Designing a minibinder against a Tn5 transposase dimerisation domain protein

The target is a Transposase Tn5 dimerisation domain-containing protein from Betaproteobacteria.

Target sequence: MQLDSYAKLERAIALYLVVAWRIGHLMRLGRTHPELDAGIAFAPDEIRVAYALHGKRPPSKPKVNQVLRLIAMLGGFIGRKGDGESGVKSIWLGLQKIRTVIQALPLIEAGNAGGVV

Starting binder sequence: EDLIDFLFELMENGKLKDKSPAELAELLQKYFGDDITVTVTETRYPDYGVIAYTITFTLKDGDEIKINMVVPDDDN

Co-folded model of the target and the binder:
């Protein structure tokens, strides 16, 4: 509740650091294990939403590099993966869009019969 | 966006980058105090050479936020 006060702001920053840490590891994973089964690195809802936001259905065996590219494109991918903080920003923004959809779906489903657009 | 750059530079400067997910969860638990409980679940995939972590943030009202992380198991 007090996230915009000084003490609670520090806790919000810590959570954002965890997200940034995840993104750094995802980018490394995309280089070292690009064809890893995406289900190991991503929750099923993350994969489903990433493809849905591009108007696509996930393939039967989505790979980490495929999902990372979709996420980066959501965040304004500019042609360079792992280009320092620039690549991080694209993945960050893409993940935020996906997380927003994931957070909204349970609330919408709890409030109605799980309608679909 | 400026915040994202700052956070990632802080992570890249080695403060968080060097920590395992379990160590990070312990640090976050100290940071959050009693407001949020931080737990970590680890699953090893030796065939792929990776370790999958789920970090669960449990709020006082019982709500949960889960963050999935996968790191290469470079040590094996």
């Amino acid at each position: 509740m007090q996230l915009d006060s000084y003490a609670k702001l520090e806790r919000a920053i810590a959570l954002y650091l965890v997200v940034a840490w995840r993104i750094g590891h995802l980018m490394r994973l995309g280089r070292t294990h690009p064809e890893l089964d995406a289900g190991i690195a991503f929750a099923p809802d993350e994969i489903r939403v990433a493809y849905a936001l591009h108007g696509k259905r996930p393939p039967s065996k989505p790979k980490v590099n495929q999902v990372l590219r979709l996420i980066a494109m959501l965040g304004g991918f500019i042609g360079r993966k792992g280009d320092g903080e620039s690549g991080v920003k694209s993945i960050w923004l893409g993940l935020q869009k996906i997380r927003t959809v994931i957070q909204a779906l349970p609330l919408i489903e709890a409030g109605n019969a799980g309608g679909v657009v | 966006e400026d915040l994202i750059d700052f956070l990632f530079e802080l992570m890249e400067n080695g403060k968080l980058k060097d920590k395992s997910p379990a160590e990070l969860a312990e640090l976050l638990q100290k940071y959050f105090g009693d407001d949020i409980t931080v737990t970590v679940t680890e699953t090893r995939y030796p065939d792929y050479g990776v370790i999958a972590y789920t970090i669960t943030f449990t709020l006082k009202d019982g709500d949960e936020i889960k963050i999935n992380m996968v790191v290469p198991d470079d040590d094996n």

All structures and binding outcomes here are computer predictions rather than measurements.

1. What do M11F in the binder's first helix and V70G in its third strand do? Result: Predicted binding is about the same, so the starting design remains the current lead. F11 keeps methionine's contact with target W21 and trades A20 for G24 and H25, while glycine gives up most of valine's packing on target L29, I40 and A41. A gain and a loss may cancel.

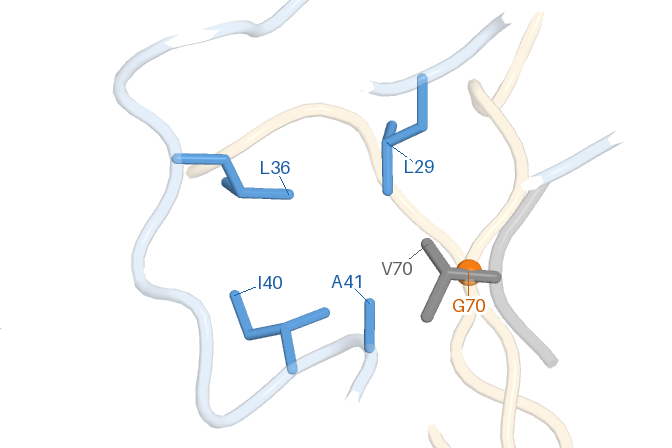
V70G near target L29, L36, I40 and A41, with the old side chain gray, the new one orange and target residues blue. The close-ups each come from a single predicted structure, whose polar contacts are dashed; only those that persist from model to model count as bonds in the text.

2. How does the binder fare with L10E in helix 1 and Y31F in helix 2? Result: The predicted effect is neutral, and neither change is kept. Position 10 loses its contact with target L17. F31 rests on target E10 and A14 as tyrosine did, suggesting that the hydroxyl adds little.

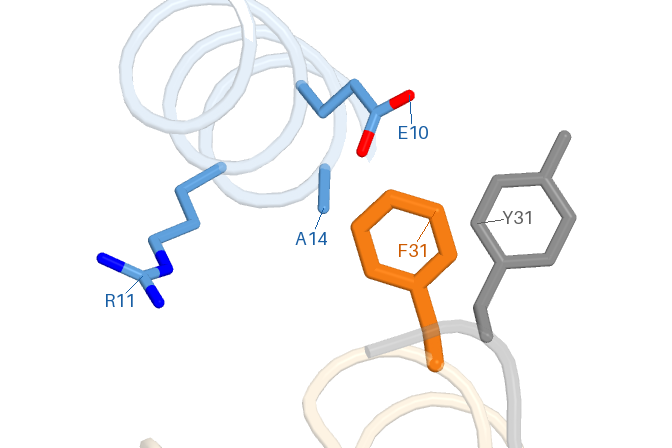
Y31F beside target E10, R11 and A14.

3. What follows from L10I in helix 1 and G49Q in strand 2? Result: Expected binding hardly changes, and the current lead stays. I10 only grazes target W21, and Q49 finds no lasting partner. The binder shifts, with L3 and I4 moving toward target A14 and L17 as contacts with target Y16, K89 and W92 disappear.

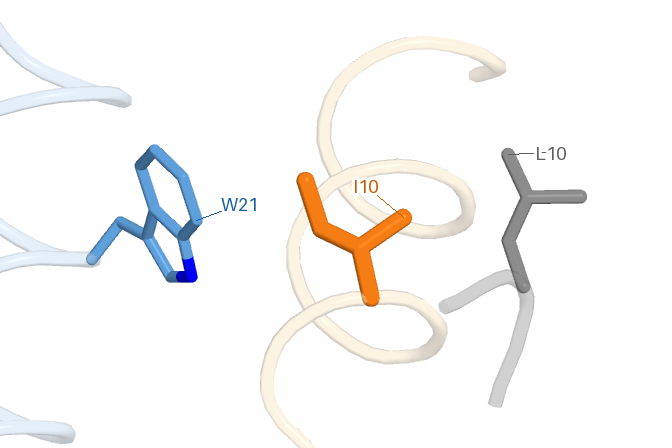
L10I near target W21, with the old binder laid onto the new pose.

4. What about M11E in helix 1 with P72E in strand 3? Result: This mutant is predicted to strengthen binding and becomes the current lead. Position 11 leaves target A20 and W21 to lie against H25 and form a backbone hydrogen bond with R28. E72 settles against target H33, which proline only brushed. The binder shifts much as in mutant 3, so the gain probably owes more to placing glutamates near these polar and basic residues than to the shift.

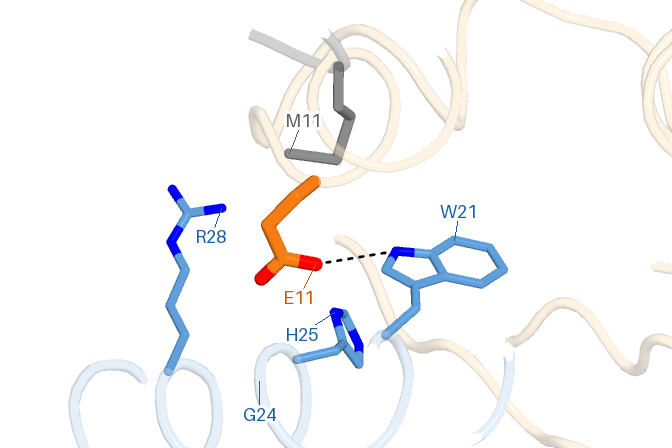
M11E among target W21, G24, H25 and R28, with the old binder laid onto the new pose.

5. What happens with two tyrosines, E12Y in helix 1 and I67Y in strand 3? Result: The predicted effect is positive, and both are carried forward. Y12 hydrogen-bonds to target R28, which glutamate hardly reached. Y67 keeps isoleucine's contacts with target V18 and R22 and adds V19, plausibly because its ring covers more of the helix. Either change could be responsible.

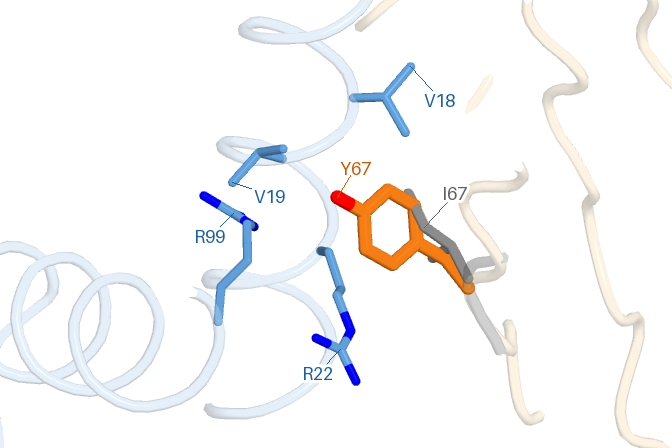
I67Y with target V18, V19, R22 and R99.

6. How do L3F and E11W, both in helix 1, compare with the current lead? Result: They are predicted to diminish binding and are dropped. Binder E11 by now hydrogen-bonds to target W21 and H25 and forms a salt bridge with R28, whereas tryptophan offers only packing on W21. Position 3 moves from target A14 and V18 to Y16 as the binder slips back toward K89 and W92. Losing the polar anchor may permit this.

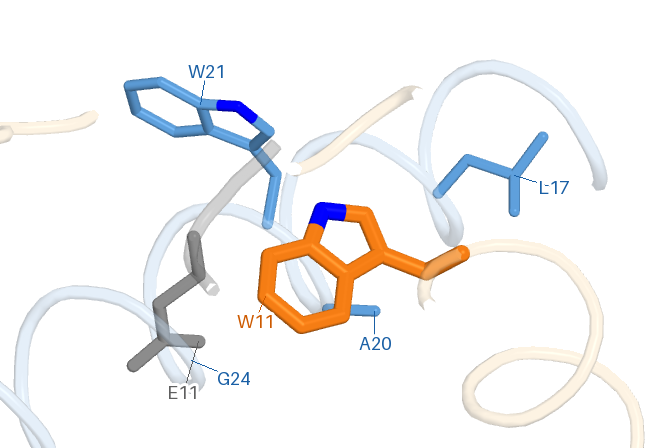
E11W near target L17, A20, W21 and G24, with the old binder laid onto the new pose.

7. What do L7V in helix 1 and V70I in strand 3 do? Result: The predicted effect is strongly negative, so the current lead stands. No reliable binding arrangement emerges. In the lead, L7 lies on target V18 and W21, and V70 on target L29, I40 and A41. Valine may be too short at 7, or isoleucine too bulky at 70.

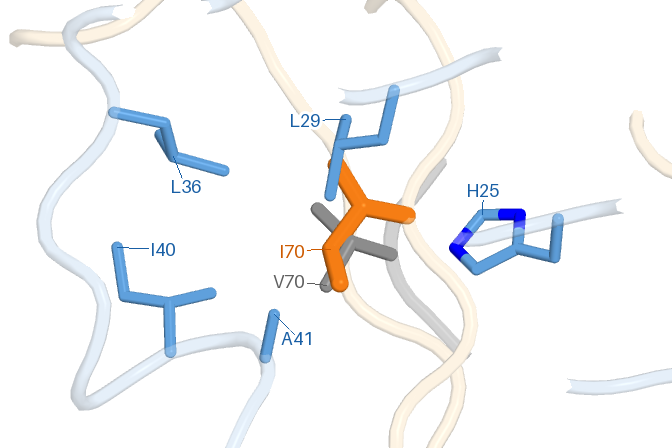
V70I with target H25, L29, L36, I40 and A41.

8. What comes of L3I and I4A at the start of helix 1? Result: The mutant is expected to be a stronger binder and becomes the current lead. Position 3 keeps target A14 but loses V18, and position 4 now only skims target L17. Further along, binder L7 gains target L17, and binder L10 and E11 pack on target W21, although Y12 loses its hydrogen bond. The helix may simply seat better.

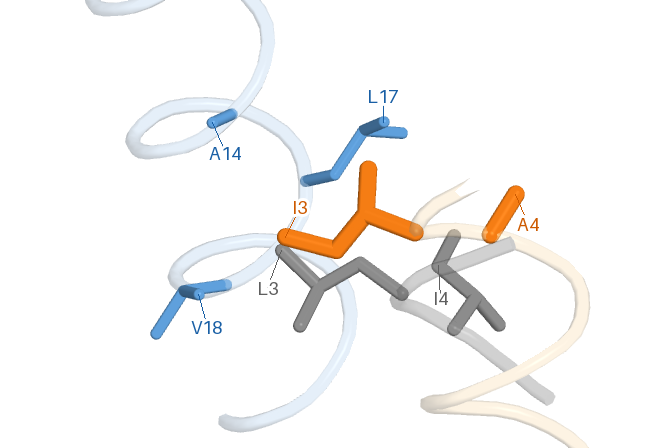
L3I and I4A beside target A14, L17 and V18.

9. How does the binder respond to L27E in helix 2 and Y53F in strand 2? Result: The pair is predicted to boost binding, and both are kept. Neither position touches the target consistently, before or after, so the contacts do not explain the gain.

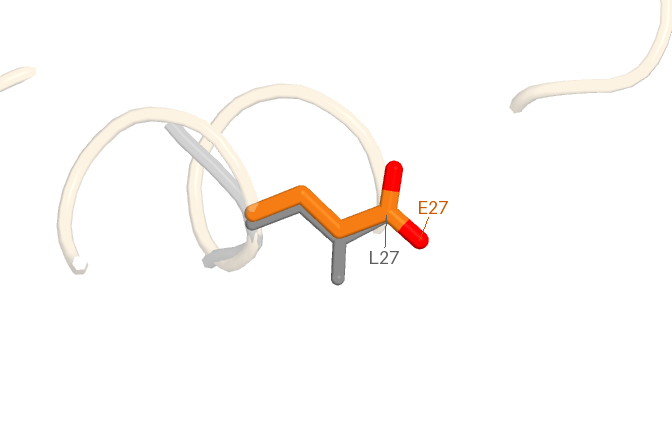
L27E, with no target residue near enough to draw.

10. What about G33W in the loop after helix 2 and A52S in strand 2? Result: Predicted binding is much weaker, and both are discarded. The old residues scarcely met the target, while W33 lies on target A7 and R11 and S52 hydrogen-bonds to the backbone of target I40. These added contacts do not account for the loss, which might reflect strain in the binder.

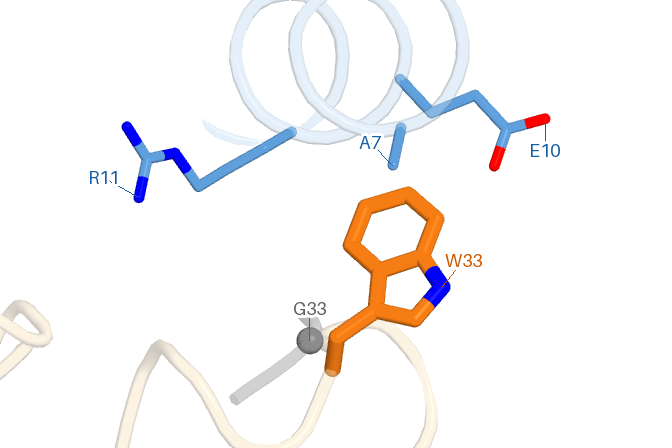
G33W near target A7, E10 and R11.

11. What follows from Y12I in helix 1 and D35H in the loop after helix 2? Result: The mutant is expected to be a weaker binder and is set aside. Position 12 loses only a faint contact with target R28. H35 still touches target R11 but lacks aspartate's negative charge, and the lost salt bridge is the likelier cause.

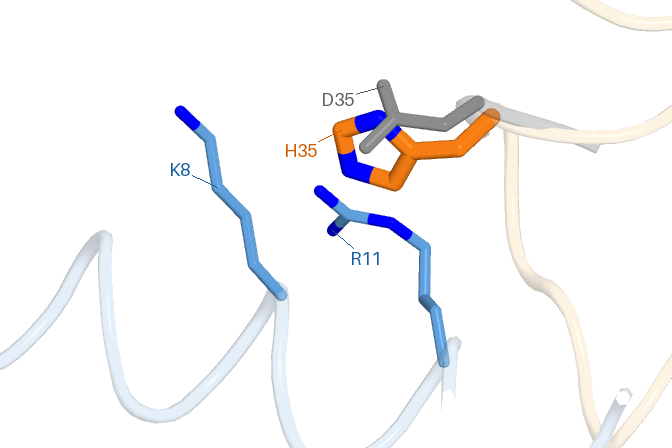
D35H beside target K8 and R11.

12. What do E11D in helix 1 and I65A in strand 3 do? Result: They are predicted to weaken binding sharply, and neither is kept. D11 retains the charge but none of glutamate's contacts with target W21, H25 and R28, presumably because it is one carbon shorter. I65 only grazed target L15 and R99, though trimming it could also disturb the binder's fold.

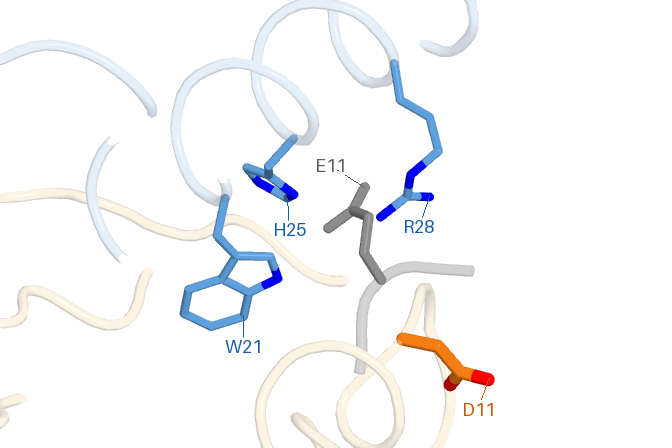
E11D with target W21, H25 and R28.

13. How does E11M fare alongside L16W in the loop after helix 1? Result: The predicted effect is very negative, leaving the current lead in place. M11 touches target W21 but loses the hydrogen bonds and the salt bridge to target R28. W16, like leucine, only brushes target W21. With mutant 12, this suggests that position 11 needs both length and charge.

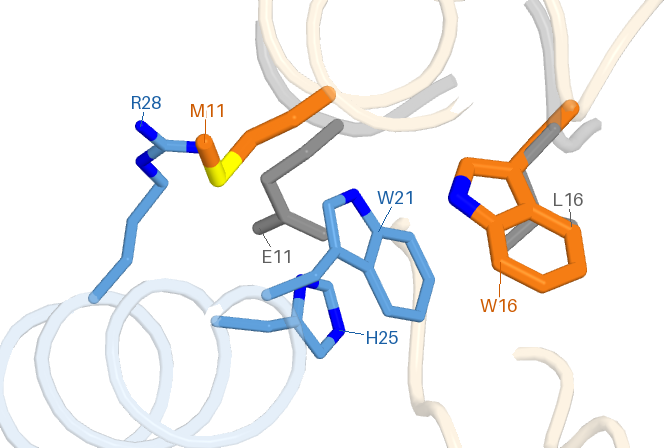
E11M and L16W near target W21, H25 and R28.

14. What happens with Y48N in the loop before strand 2 and E72R in strand 3? Result: A much weaker binder is expected, and both changes are dropped. N48 keeps target L36 and I40 but loses D37, and R72 loses target H33. The smaller side chain at 48 or the reversed charge at 72 could be the cause.

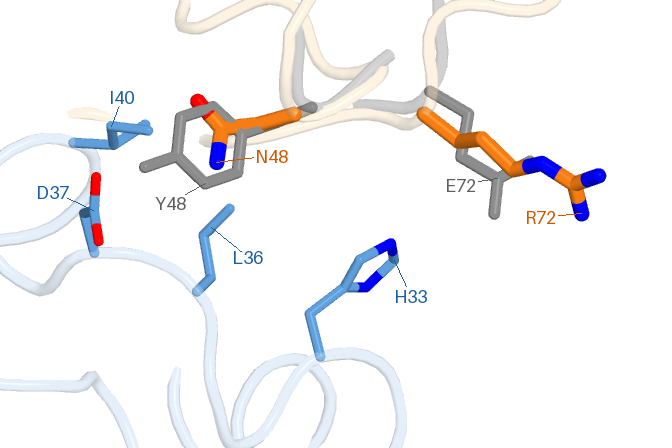
Y48N and E72R with target H33, L36, D37 and I40.

15. What about the loop change D35E with E72A in strand 3? Result: These are predicted to diminish binding, so the current lead stays. E35 preserves the salt bridge to target R11 but not the packing against it. A72 loses target H33, as arginine did, which hints that this contact matters.

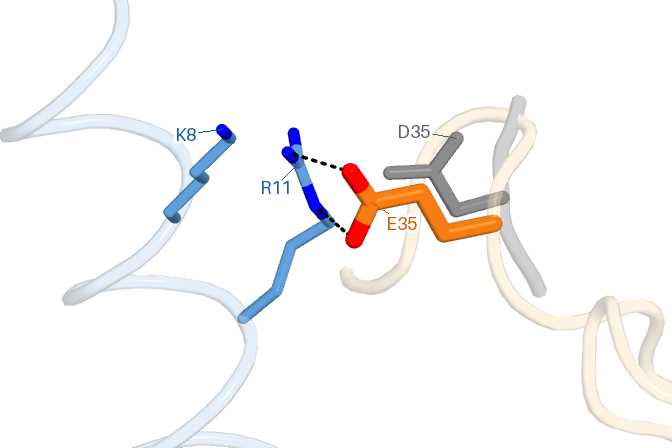
D35E beside target K8 and R11.

16. What comes of V50L in strand 2 and M69R in strand 3? Result: The mutant is predicted to weaken binding greatly and is discarded. The model gives no dependable placement. V50 only skimmed target H33 and L36, but M69 lay against target W21, R22 and H25, where an arginine might be repelled by R22.

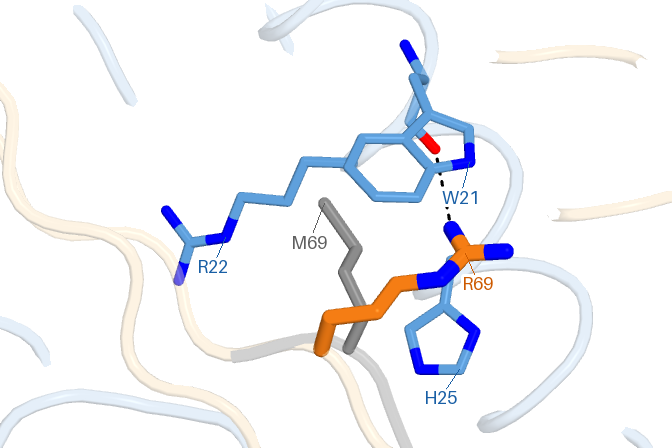
M69R with target W21, R22 and H25.

17. How do L10Y in helix 1 and G33P in the loop after helix 2 fare? Result: This is expected to be a stronger binder, and it becomes the current lead. Position 10 gives up target W21, and position 33 loses its slight touch on target R11. Binder D2 and A4 gain target L17, and I3 regains target V18, while other contacts with L17 and W21 fade. The benefit seems indirect, perhaps from a stiffer loop or a reseated helix.

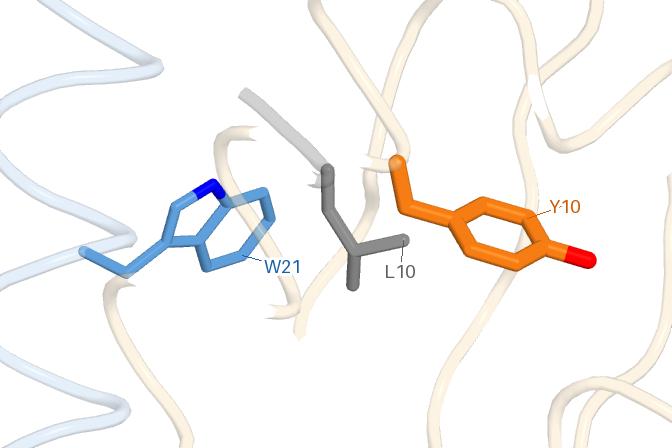
L10Y near target W21.

18. What does D35E do when paired with Y45W in strand 1? Result: The predicted effect is strongly negative, and neither is kept. No convincing complex is modelled. In the current lead, D35 pairs with target R11 and Y45 rests on target I40. D35E kept its salt bridge in mutant 15, so crowding by tryptophan is a plausible but unproven cause.

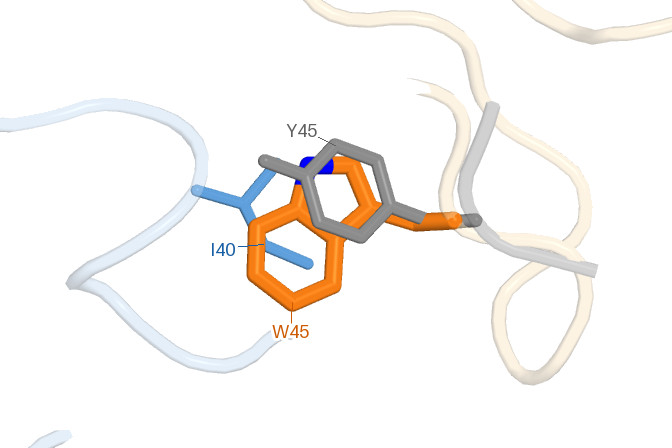
Y45W beside target I40.

Mutant 17 is the best design overall, with a confidently modelled interface and much stronger predicted binding than the start. It carries L3I, I4A, L10Y, M11E, E12Y, L27E, G33P, Y53F, I67Y and P72E.

Final binder sequence: EDIADFLFEYEYNGKLKDKSPAELAEELQKYFPDDITVTVTETRYPDYGVIAFTITFTLKDGDEIKYNMVVEDDDN

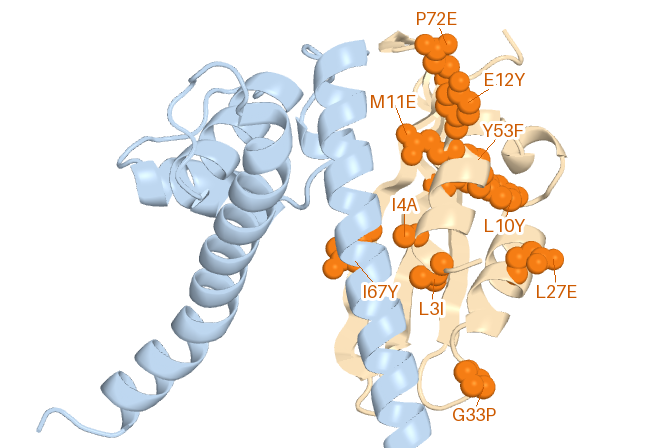
The final complex, with the target pale blue, the binder pale orange and side chains that differ from the start as orange spheres.

What does this target want from a binder? Because changes came in pairs, single-position preferences are inferences. The predictions favor nonpolar cover for the target helix spanning A14 to W21, supplied by binder I3, A4, L7, F32, F57, Y67 and M69. A second patch, target L29, L36 and I40, is covered by binder Y45, Y48 and V70. They also favor acidic side chains at three binder positions: glutamate at 11 for target W21, H25 and R28, aspartate at 35 for target R11, and glutamate at 72 for target H33.

The predictions argue against shortening or neutralizing binder E11, replacing D35, or placing arginine at 69 or 72. They also suggest caution with extra bulk at binder positions 3, 33, 45 and 70, and with smaller side chains at 7 and 48, even where a change appears modest or adds contacts.